The target is a bacterial antibiotic biosynthesis monooxygenase.

Target sequence: MHLPDCIIIKPAETMIKLGLLITLEAKPGKEAEVEAFLKSALPLAQNEPDTINWYATKINANTFGIFDTFIDEQGRQAHLKGPIAAALMAKANDLLIKPPLIEPIDLLVSK

Starting nanobody, numbered sequentially along the chain: QVQLQESGGGLVQPGGSLRLSCAASGTDSSLLYAGWYRQAPGKERELVASIALYDYIYYAESVEGRFTISRDNVKNTLYLQMNSLKPEDTAMYYCRDSAWNSWGQGTQVTVSS

Folding the sequences together gives this model.
């Protein structure tokens, strides 16, 4: 923290308790398009106030992921109904071997 | 939270039909991301069909053209219409709501002469 002379506002004392793990398996030849889709989603994620953290990941050559976090269930469900999910589902038949694997998770600890 | 209850399984001859139902109840039972899985003895549980946001529908290759997934948003019920059943369709069938990571207890489908 580098804000001298200000009230130090700790990050929310409420733990971020909820997350989603999403796994995407790209069709052969669609790997670059999946990566480009994930990179293009960043502005949409930045405009979701209830999505606290959002990470797009590359796990291996054809497997990608999203890990994101929420304070409460309302935020997680709003994300699942949101524009990133809509755009992904619109492209899923063209890009993915099978549907995105969606795993709601509890965050045990975080920093 | 969502509770899921499957029904409609049973014994049927090859070429027959069954309709599975999965009733959802609880706080958010809209079934926005829902699917049917099956597990035969000695095999891993596998995705058979799913329906997601904006009616995105997926079928496993082994069932495409024979099975139809649907969702009734008024009754909060997921269905699987299974036609032209084959012995290899014999399995325990499970309903899943992926948004809540909720599973039903399963309903047995047995296809045998």
């Amino acid at each position: 923290m580098h804000l001298p002379d200000c009230i130090i506002i700790k990050p929310a004392e409420t733990m971020i308790k909820l997350g989603l793990l999403i796994t995407l398996e790209a069709k052969p030849g669609k790997e670059a398009e999946v990566e480009a889709f994930l990179k293009s989603a960043l502005p949409l994620a930045q405009n979701e106030p209830d999505t606290i953290n959002w990470y797009a990941t590359k796990i291996n050559a054809n497997t990608f992921g999203i890990f994101d976090t929420f304070i409460d269930e309302q935020g997680r469900q709003a994300h699942l109904k949101g524009p990133i999910a809509a755009a992904l589902m619109a492209k899923a038949n063209d890009l993915l071997i099978k549907p995105p694997l969606i795993e709601p998770i509890d965050l045990l600890v975080s920093k | 939270q969502v509770q899921l209850q499957e029904s409609g399984g049973g014994l049927v001859q090859p070429g027959g039909s069954l309709r599975l139902s999965c009733a959802a109840s609880g706080t958010d039972s809209s079934l926005l991301y829902a699917g049917w899985y099956r597990q035969a003895p000695g095999k891993e549980r596998e995705l058979v069909a799913s329906i997601a946001l904006y009616d995105y529908i997926y079928y496993a290759e082994s069932v495409e053209g024979r099975f139809t997934i649907s969702r009734d948003n008024v009754k909060n019920t997921l269905y699987l219409q299974m036609n032209s059943l084959k012995p290899e369709d014999t399995a325990m069938y499970y309903c899943r709501d992926s948004a809540w990571n909720s599973w039903g207890q399963g309903t047995q489908v047995t296809v045998s002469s």

Nothing here has been measured: all structures and effects on binding are a model's predictions.

The first step puts valine in place of the nanobody's Tyr56, in CDR2, and per the model this probably enhances recognition of the target. The tyrosine lies against target Met89, Ala92, Asn93 and Pro99, whereas valine reaches only Met89. Elsewhere, nanobody Arg96 gains a hydrogen bond to the backbone of target Ile102, so the smaller side chain may let the binder settle differently. This variant becomes the reference, the best design so far.

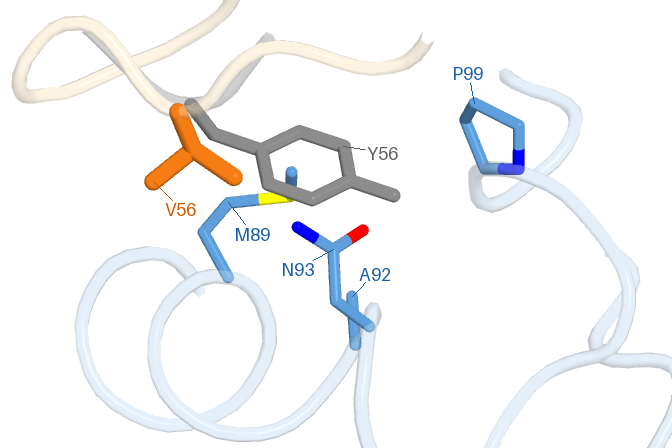
Valine (orange) in place of Tyr56 (gray), with target Met89, Ala92, Asn93 and Pro99 (blue). Throughout, dashed lines are the polar contacts of just the one model drawn; the description keeps to bonds found in a majority of the models.

With tryptophan in place of Leu53, also in CDR2, predicted binding trails that of the reference by a wide margin. Leucine rests on the target's helical Ala85 and Ala86, but the variant cannot be placed reliably. A bulky, rigid indole may not fit so close to the helix. Leu53 stays.

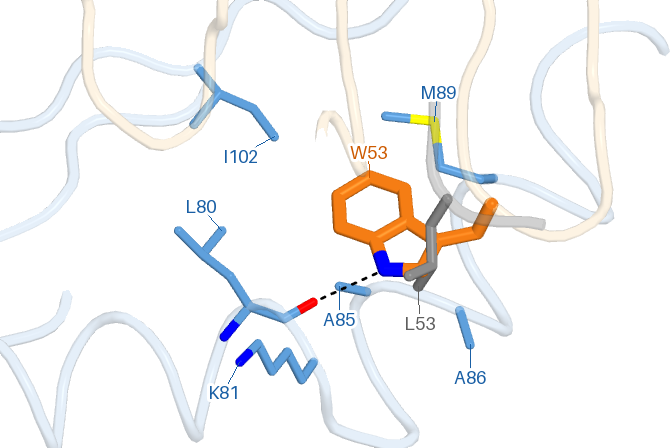
Tryptophan in place of Leu53, with target Leu80, Lys81, Ala85, Ala86, Met89 and Ile102.

The variant with arginine in place of Trp100, in CDR3, is predicted to bind far more weakly than the reference. Tryptophan covers target Glu73 and Gln77, and with arginine no convincing complex emerges. Although arginine could in principle pair with the glutamate, a broad ring seems to serve this patch better. The mutation is dropped.

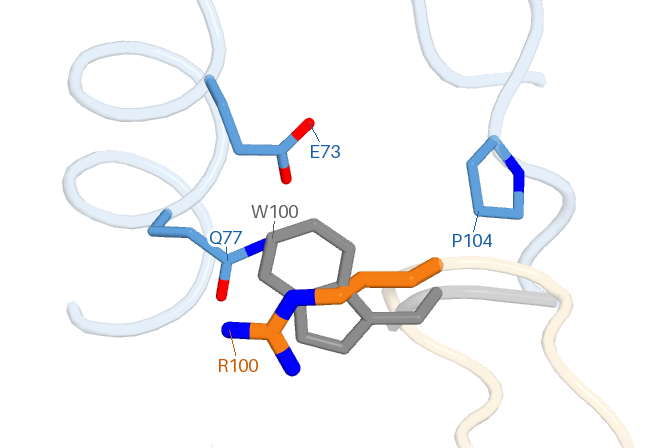
Arginine in place of Trp100, with target Glu73, Gln77 and Pro104.

Per the model, arginine in place of Leu32, in CDR1, probably impairs recognition severely. Leucine leans on target Lys81, whose long hydrocarbon stem can partner a nonpolar group. The variant has no dependable binding mode, perhaps because it brings positive charges together, and is discarded.

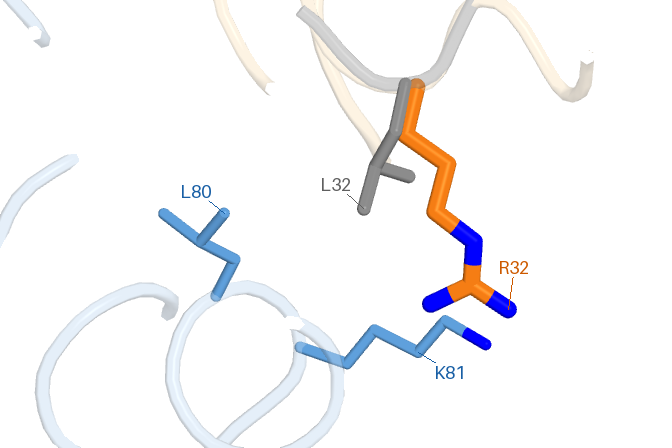
Arginine in place of Leu32, overlaid on the reference pose, with target Leu80 and Lys81.

With tryptophan in place of Leu32, computed binding also falls far behind the reference. The ring keeps target Lys81 and adds Leu80, but neighbouring Tyr33 loses its hold on Leu80, its hydrogen bond moving from that backbone to target Pro100. Nanobody Leu53 also leaves target Ala85. The extra bulk appears to displace useful neighbours, and Leu32 remains.

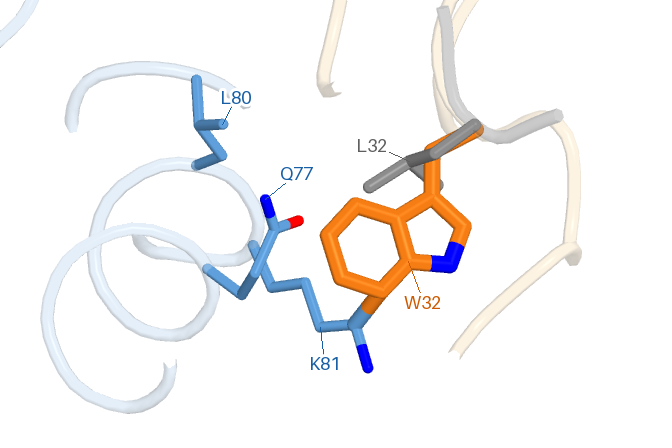
Tryptophan in place of Leu32, with target Gln77, Leu80 and Lys81.

The variant with tyrosine in place of Ala52, in CDR2, is expected to bind more strongly than the reference. Alanine touches only target Met89. Tyrosine extends to Pro99, Pro100 and Ile102 as well and hydrogen-bonds to the Pro100 backbone, as suits a nonpolar ring with a polar tip. This apparently outweighs nanobody Tyr33 leaving target Met89 and Leu53 leaving target Ala85 and Ala86. The variant becomes the reference.

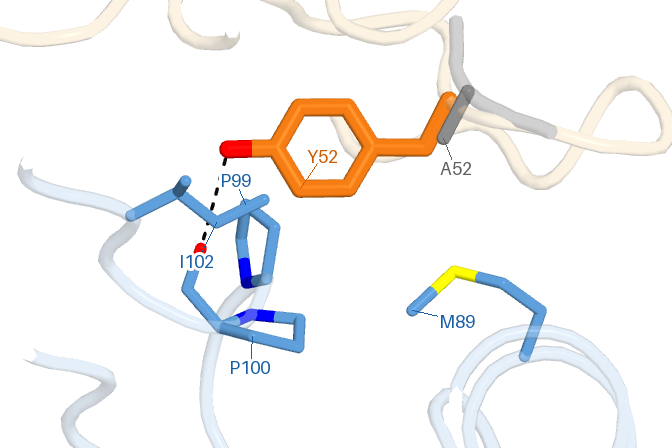
Tyrosine in place of Ala52, with target Met89, Pro99, Pro100 and Ile102.

The next step combines phenylalanine in place of Tyr58, in CDR2, with tyrosine in place of Trp100, and per the model the pair probably enhances recognition. Lacking the hydroxyl, Phe58 keeps target Lys98 and Pro99 and adds Ala92 and Asn93, while Tyr100 still covers target Glu73 and Gln77. Nanobody Tyr54 now meets target Met89, and the Ile57 backbone hydrogen-bonds to target Asn93. Neither mutation can be credited alone, and both enter the reference.

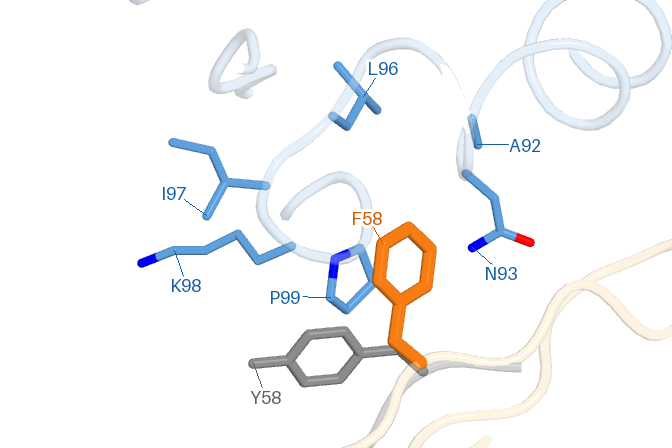
Phenylalanine in place of Tyr58, with target Ala92, Asn93 and Leu96 through Pro99.

With leucine in place of Ile57, in CDR2, predicted binding resembles that of the reference. The hydrogen bond to target Asn93 survives, as one made by the backbone can, although nanobody Tyr54 slips off target Met89. With no clear gain, Ile57 is kept.

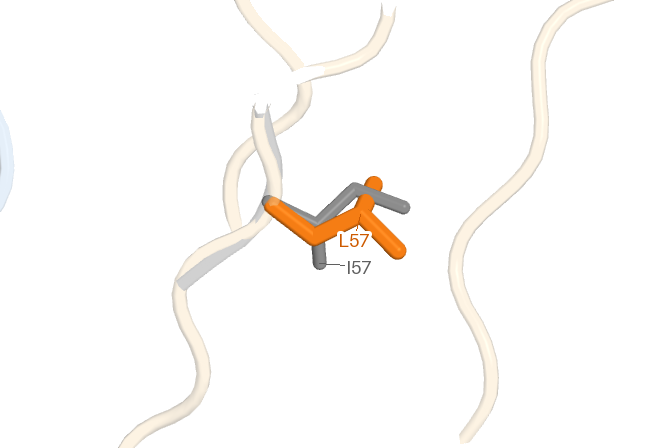
Leucine in place of Ile57, with no target residue close enough to draw.

A variant with leucine in place of Ser50, in CDR2, and tyrosine in place of Ser98, in CDR3, is expected to bind far more weakly than the reference. Leu50 meets target Pro99 as serine does, and Tyr98 still only grazes target Ile102 and Pro104. Nanobody Tyr33 regains target Met89, but Tyr54 loses it, framework Leu47 leaves target Pro99, and Ile57 loses its hydrogen bond. This step cannot apportion the loss between the mutations, and neither is kept.

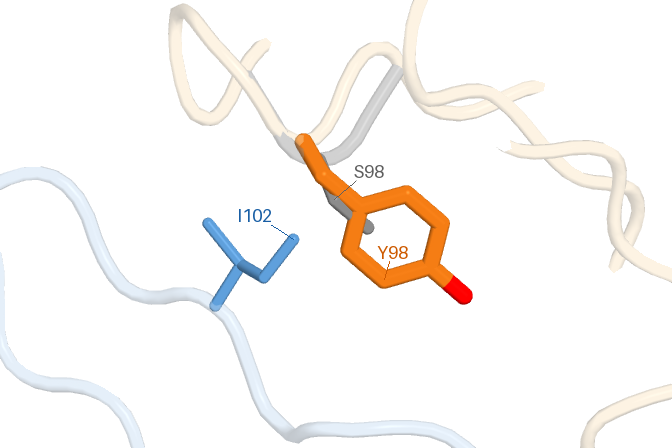
Tyrosine in place of Ser98, with target Ile102.

Per the model, tryptophan in place of Tyr54, in CDR2, probably impairs recognition greatly. Tyrosine spans target Ala86 and Met89, while tryptophan holds only Ala86, and nanobody Leu53 returns to target Ala85. The larger ring may sit less well along the helix, though these modest shifts hardly explain so large a drop. Tyr54 stays.

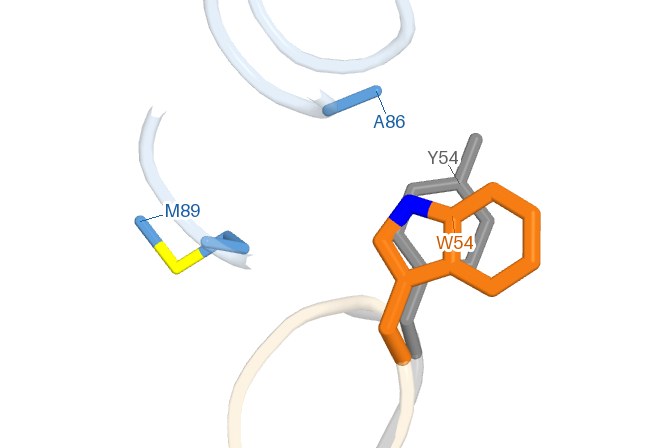
Tryptophan in place of Tyr54, with target Ala86 and Met89.

With valine in place of Tyr52 and aspartate in place of Phe58, predicted binding lags far behind the reference. The original rings together cover target Met89, Ala92, Asn93, Lys98, Pro99, Pro100 and Ile102, and the variant finds no credible pose. Valine is too short to match tyrosine's reach, and aspartate puts a charge against a largely nonpolar surface. Either could be responsible, and both are rejected.

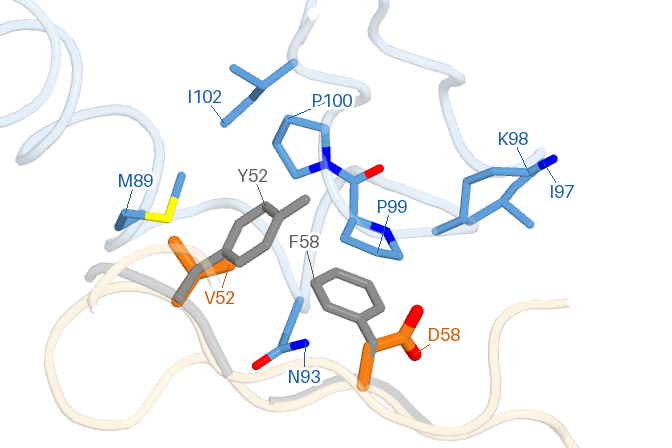
Valine in place of Tyr52 and aspartate in place of Phe58, overlaid on the reference pose, with target Met89, Asn93, Ile97 through Pro100 and Ile102.

The variant with serine in place of Leu53 is expected to bind more weakly than the reference. Leucine by now only brushes target Leu80, Lys81, Ala85 and Met89, and serine brushes Met89 alone. Nanobody Tyr33 picks up target Met89, but the Ile57 hydrogen bond disappears. Taken with the tryptophan result, this suggests that a medium-sized nonpolar residue fits best, and Leu53 is retained.

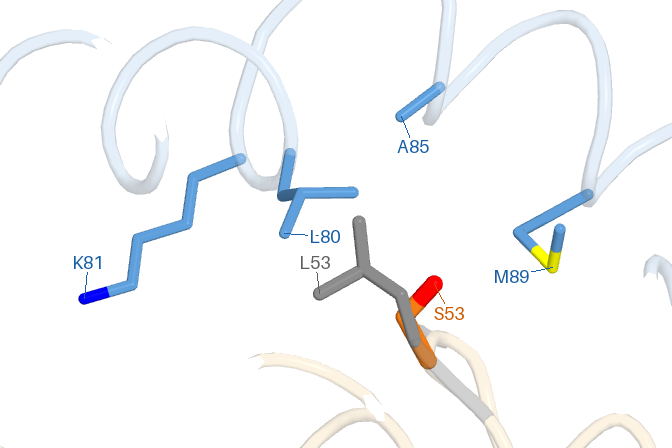
Serine in place of Leu53, with target Leu80, Lys81, Ala85 and Met89.

Per the model, methionine in place of Ser50 probably impairs recognition. Both side chains touch target Pro99, but with methionine, nanobody Leu47 loses that proline, Phe58 loses target Ala92, and Ile57 no longer bonds to target Asn93. The longer chain may act as a wedge, so it is not adopted.

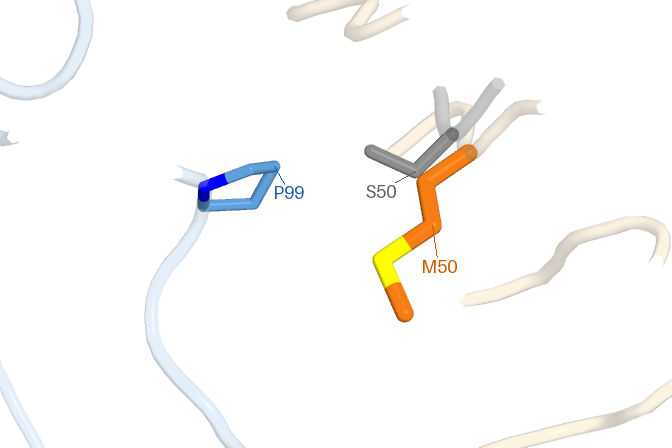
Methionine in place of Ser50, with target Pro99.

With isoleucine in place of Leu32 and glycine in place of Phe58, computed binding trails the reference badly. Ile32 preserves the contact with target Lys81, but Gly58 merely skims target Pro99 and gives up Ala92, Asn93 and Lys98. The Leu47 contact and Ile57 hydrogen bond go too, while nanobody Tyr33 and Leu53 gain target Met89 and Tyr54 gains target Ala90. The missing ring is a plausible cause, but the mutations are not tested separately. Both are dropped.

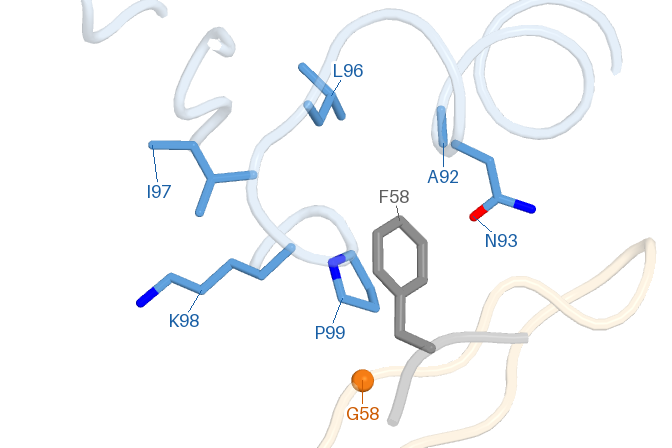
Glycine in place of Phe58, with target Ala92, Asn93 and Leu96 through Pro99.

The variant with isoleucine in place of Ser50 is predicted to bind more weakly than the reference. It keeps target Pro99 but costs Leu47, Ile57 and Phe58 the same contacts as methionine does. Since branched and unbranched chains behave alike, size is the likely problem, and Ser50 stays.

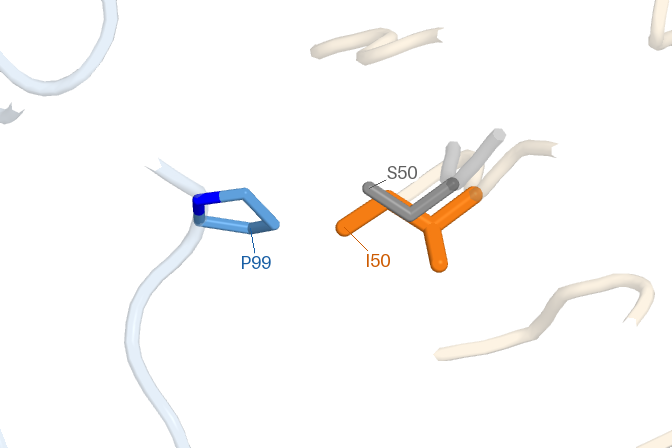
Isoleucine in place of Ser50, with target Pro99.

Per the model, tyrosine in place of Ser98, this time alone, probably impairs recognition severely. Like serine, it hardly reaches target Ile102 and Pro104, while nanobody Tyr54 loses target Met89, Phe58 loses target Ala92, and the Ile57 hydrogen bond breaks. This mutation could thus account for the earlier result with Leu50, though its own contacts do not show why. It is set aside.

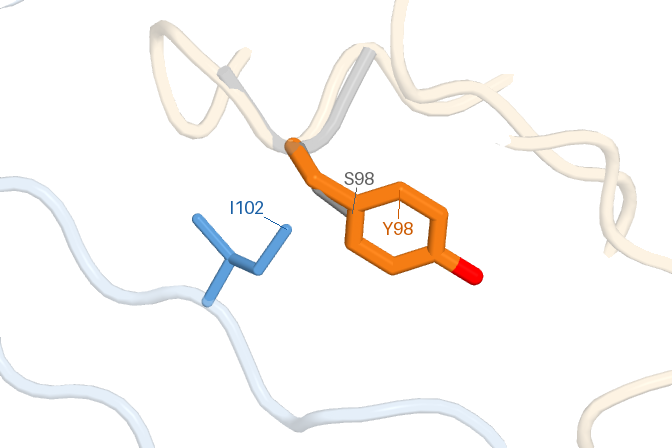
Tyrosine in place of Ser98, with target Ile102.

With glutamine in place of Tyr100, predicted binding falls short of the reference. Glutamine leaves target Glu73 and Gln77 and only grazes Pro104, and nanobody Tyr54 loses target Met89. As with arginine, a flexible polar chain seems a poor substitute for a flat ring, so Tyr100 remains.

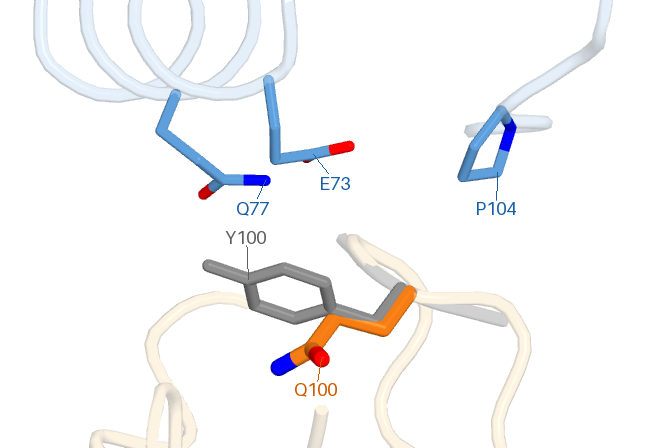
Glutamine in place of Tyr100, with target Glu73, Gln77 and Pro104.

The variant with lysine in place of Tyr52 is expected to bind far more weakly than the reference. Tyrosine lies among target Met89, Pro99, Pro100 and Ile102 and bonds to the Pro100 backbone, whereas the lysine variant yields no trustworthy complex. Burying a charge among these nonpolar residues is probably costly, and Tyr52 is kept.

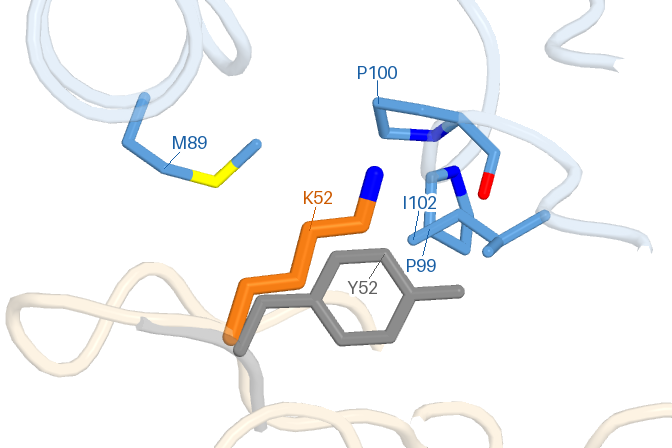
Lysine in place of Tyr52, overlaid on the reference pose, with target Met89, Pro99, Pro100 and Ile102.

The best design overall carries Tyr52, Val56, Phe58 and Tyr100. Its interface is modelled with confidence, and it is predicted to bind far better than the starting nanobody.

Final sequence: QVQLQESGGGLVQPGGSLRLSCAASGTDSSLLYAGWYRQAPGKERELVASIYLYDVIFYAESVEGRFTISRDNVKNTLYLQMNSLKPEDTAMYYCRDSAYNSWGQGTQVTVSS

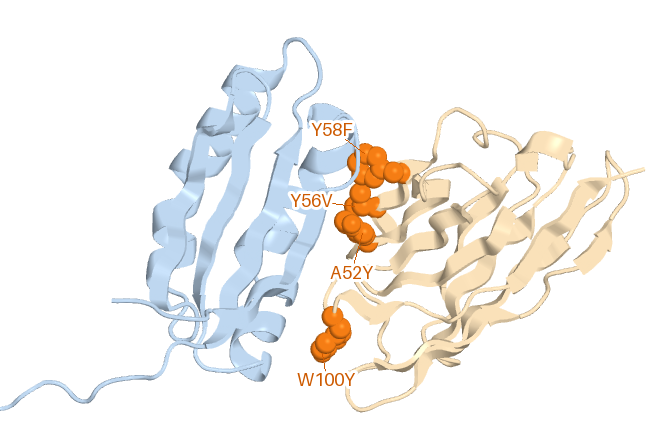
The final complex, with the target pale blue, the nanobody pale orange and the mutated side chains as orange spheres.

Against this target, the predictions favor aromatic rings on the surface running from helical Met89 through the Pro99 loop to Ile102. On the nanobody, that means tyrosine at 52, for nonpolar contact and a hydrogen bond to the target's Pro100 backbone, and phenylalanine at 58, spanning target Ala92, Asn93, Lys98 and Pro99. Tyr54 and a compact valine at 56 flank target Met89. Tyr33 and Leu32 hold target Leu80 and Lys81, and an aromatic residue at 100 covers target Glu73 and Gln77. Supporting contacts come from Leu47 on target Pro99, Asn101 on target Pro104, and backbone hydrogen bonds from Ile57 to target Asn93 and Ala99 to target Gln77.

The predictions also favor keeping serine at 50 and 98 and leucine at 53. They weigh against tryptophan at 32, 53 or 54, positive charge at 32, 52 or 100, and removing the rings at 52, 58 or 100. Added bulk appears to pay only where it reaches more of the target without costing the surrounding interface more than it gains.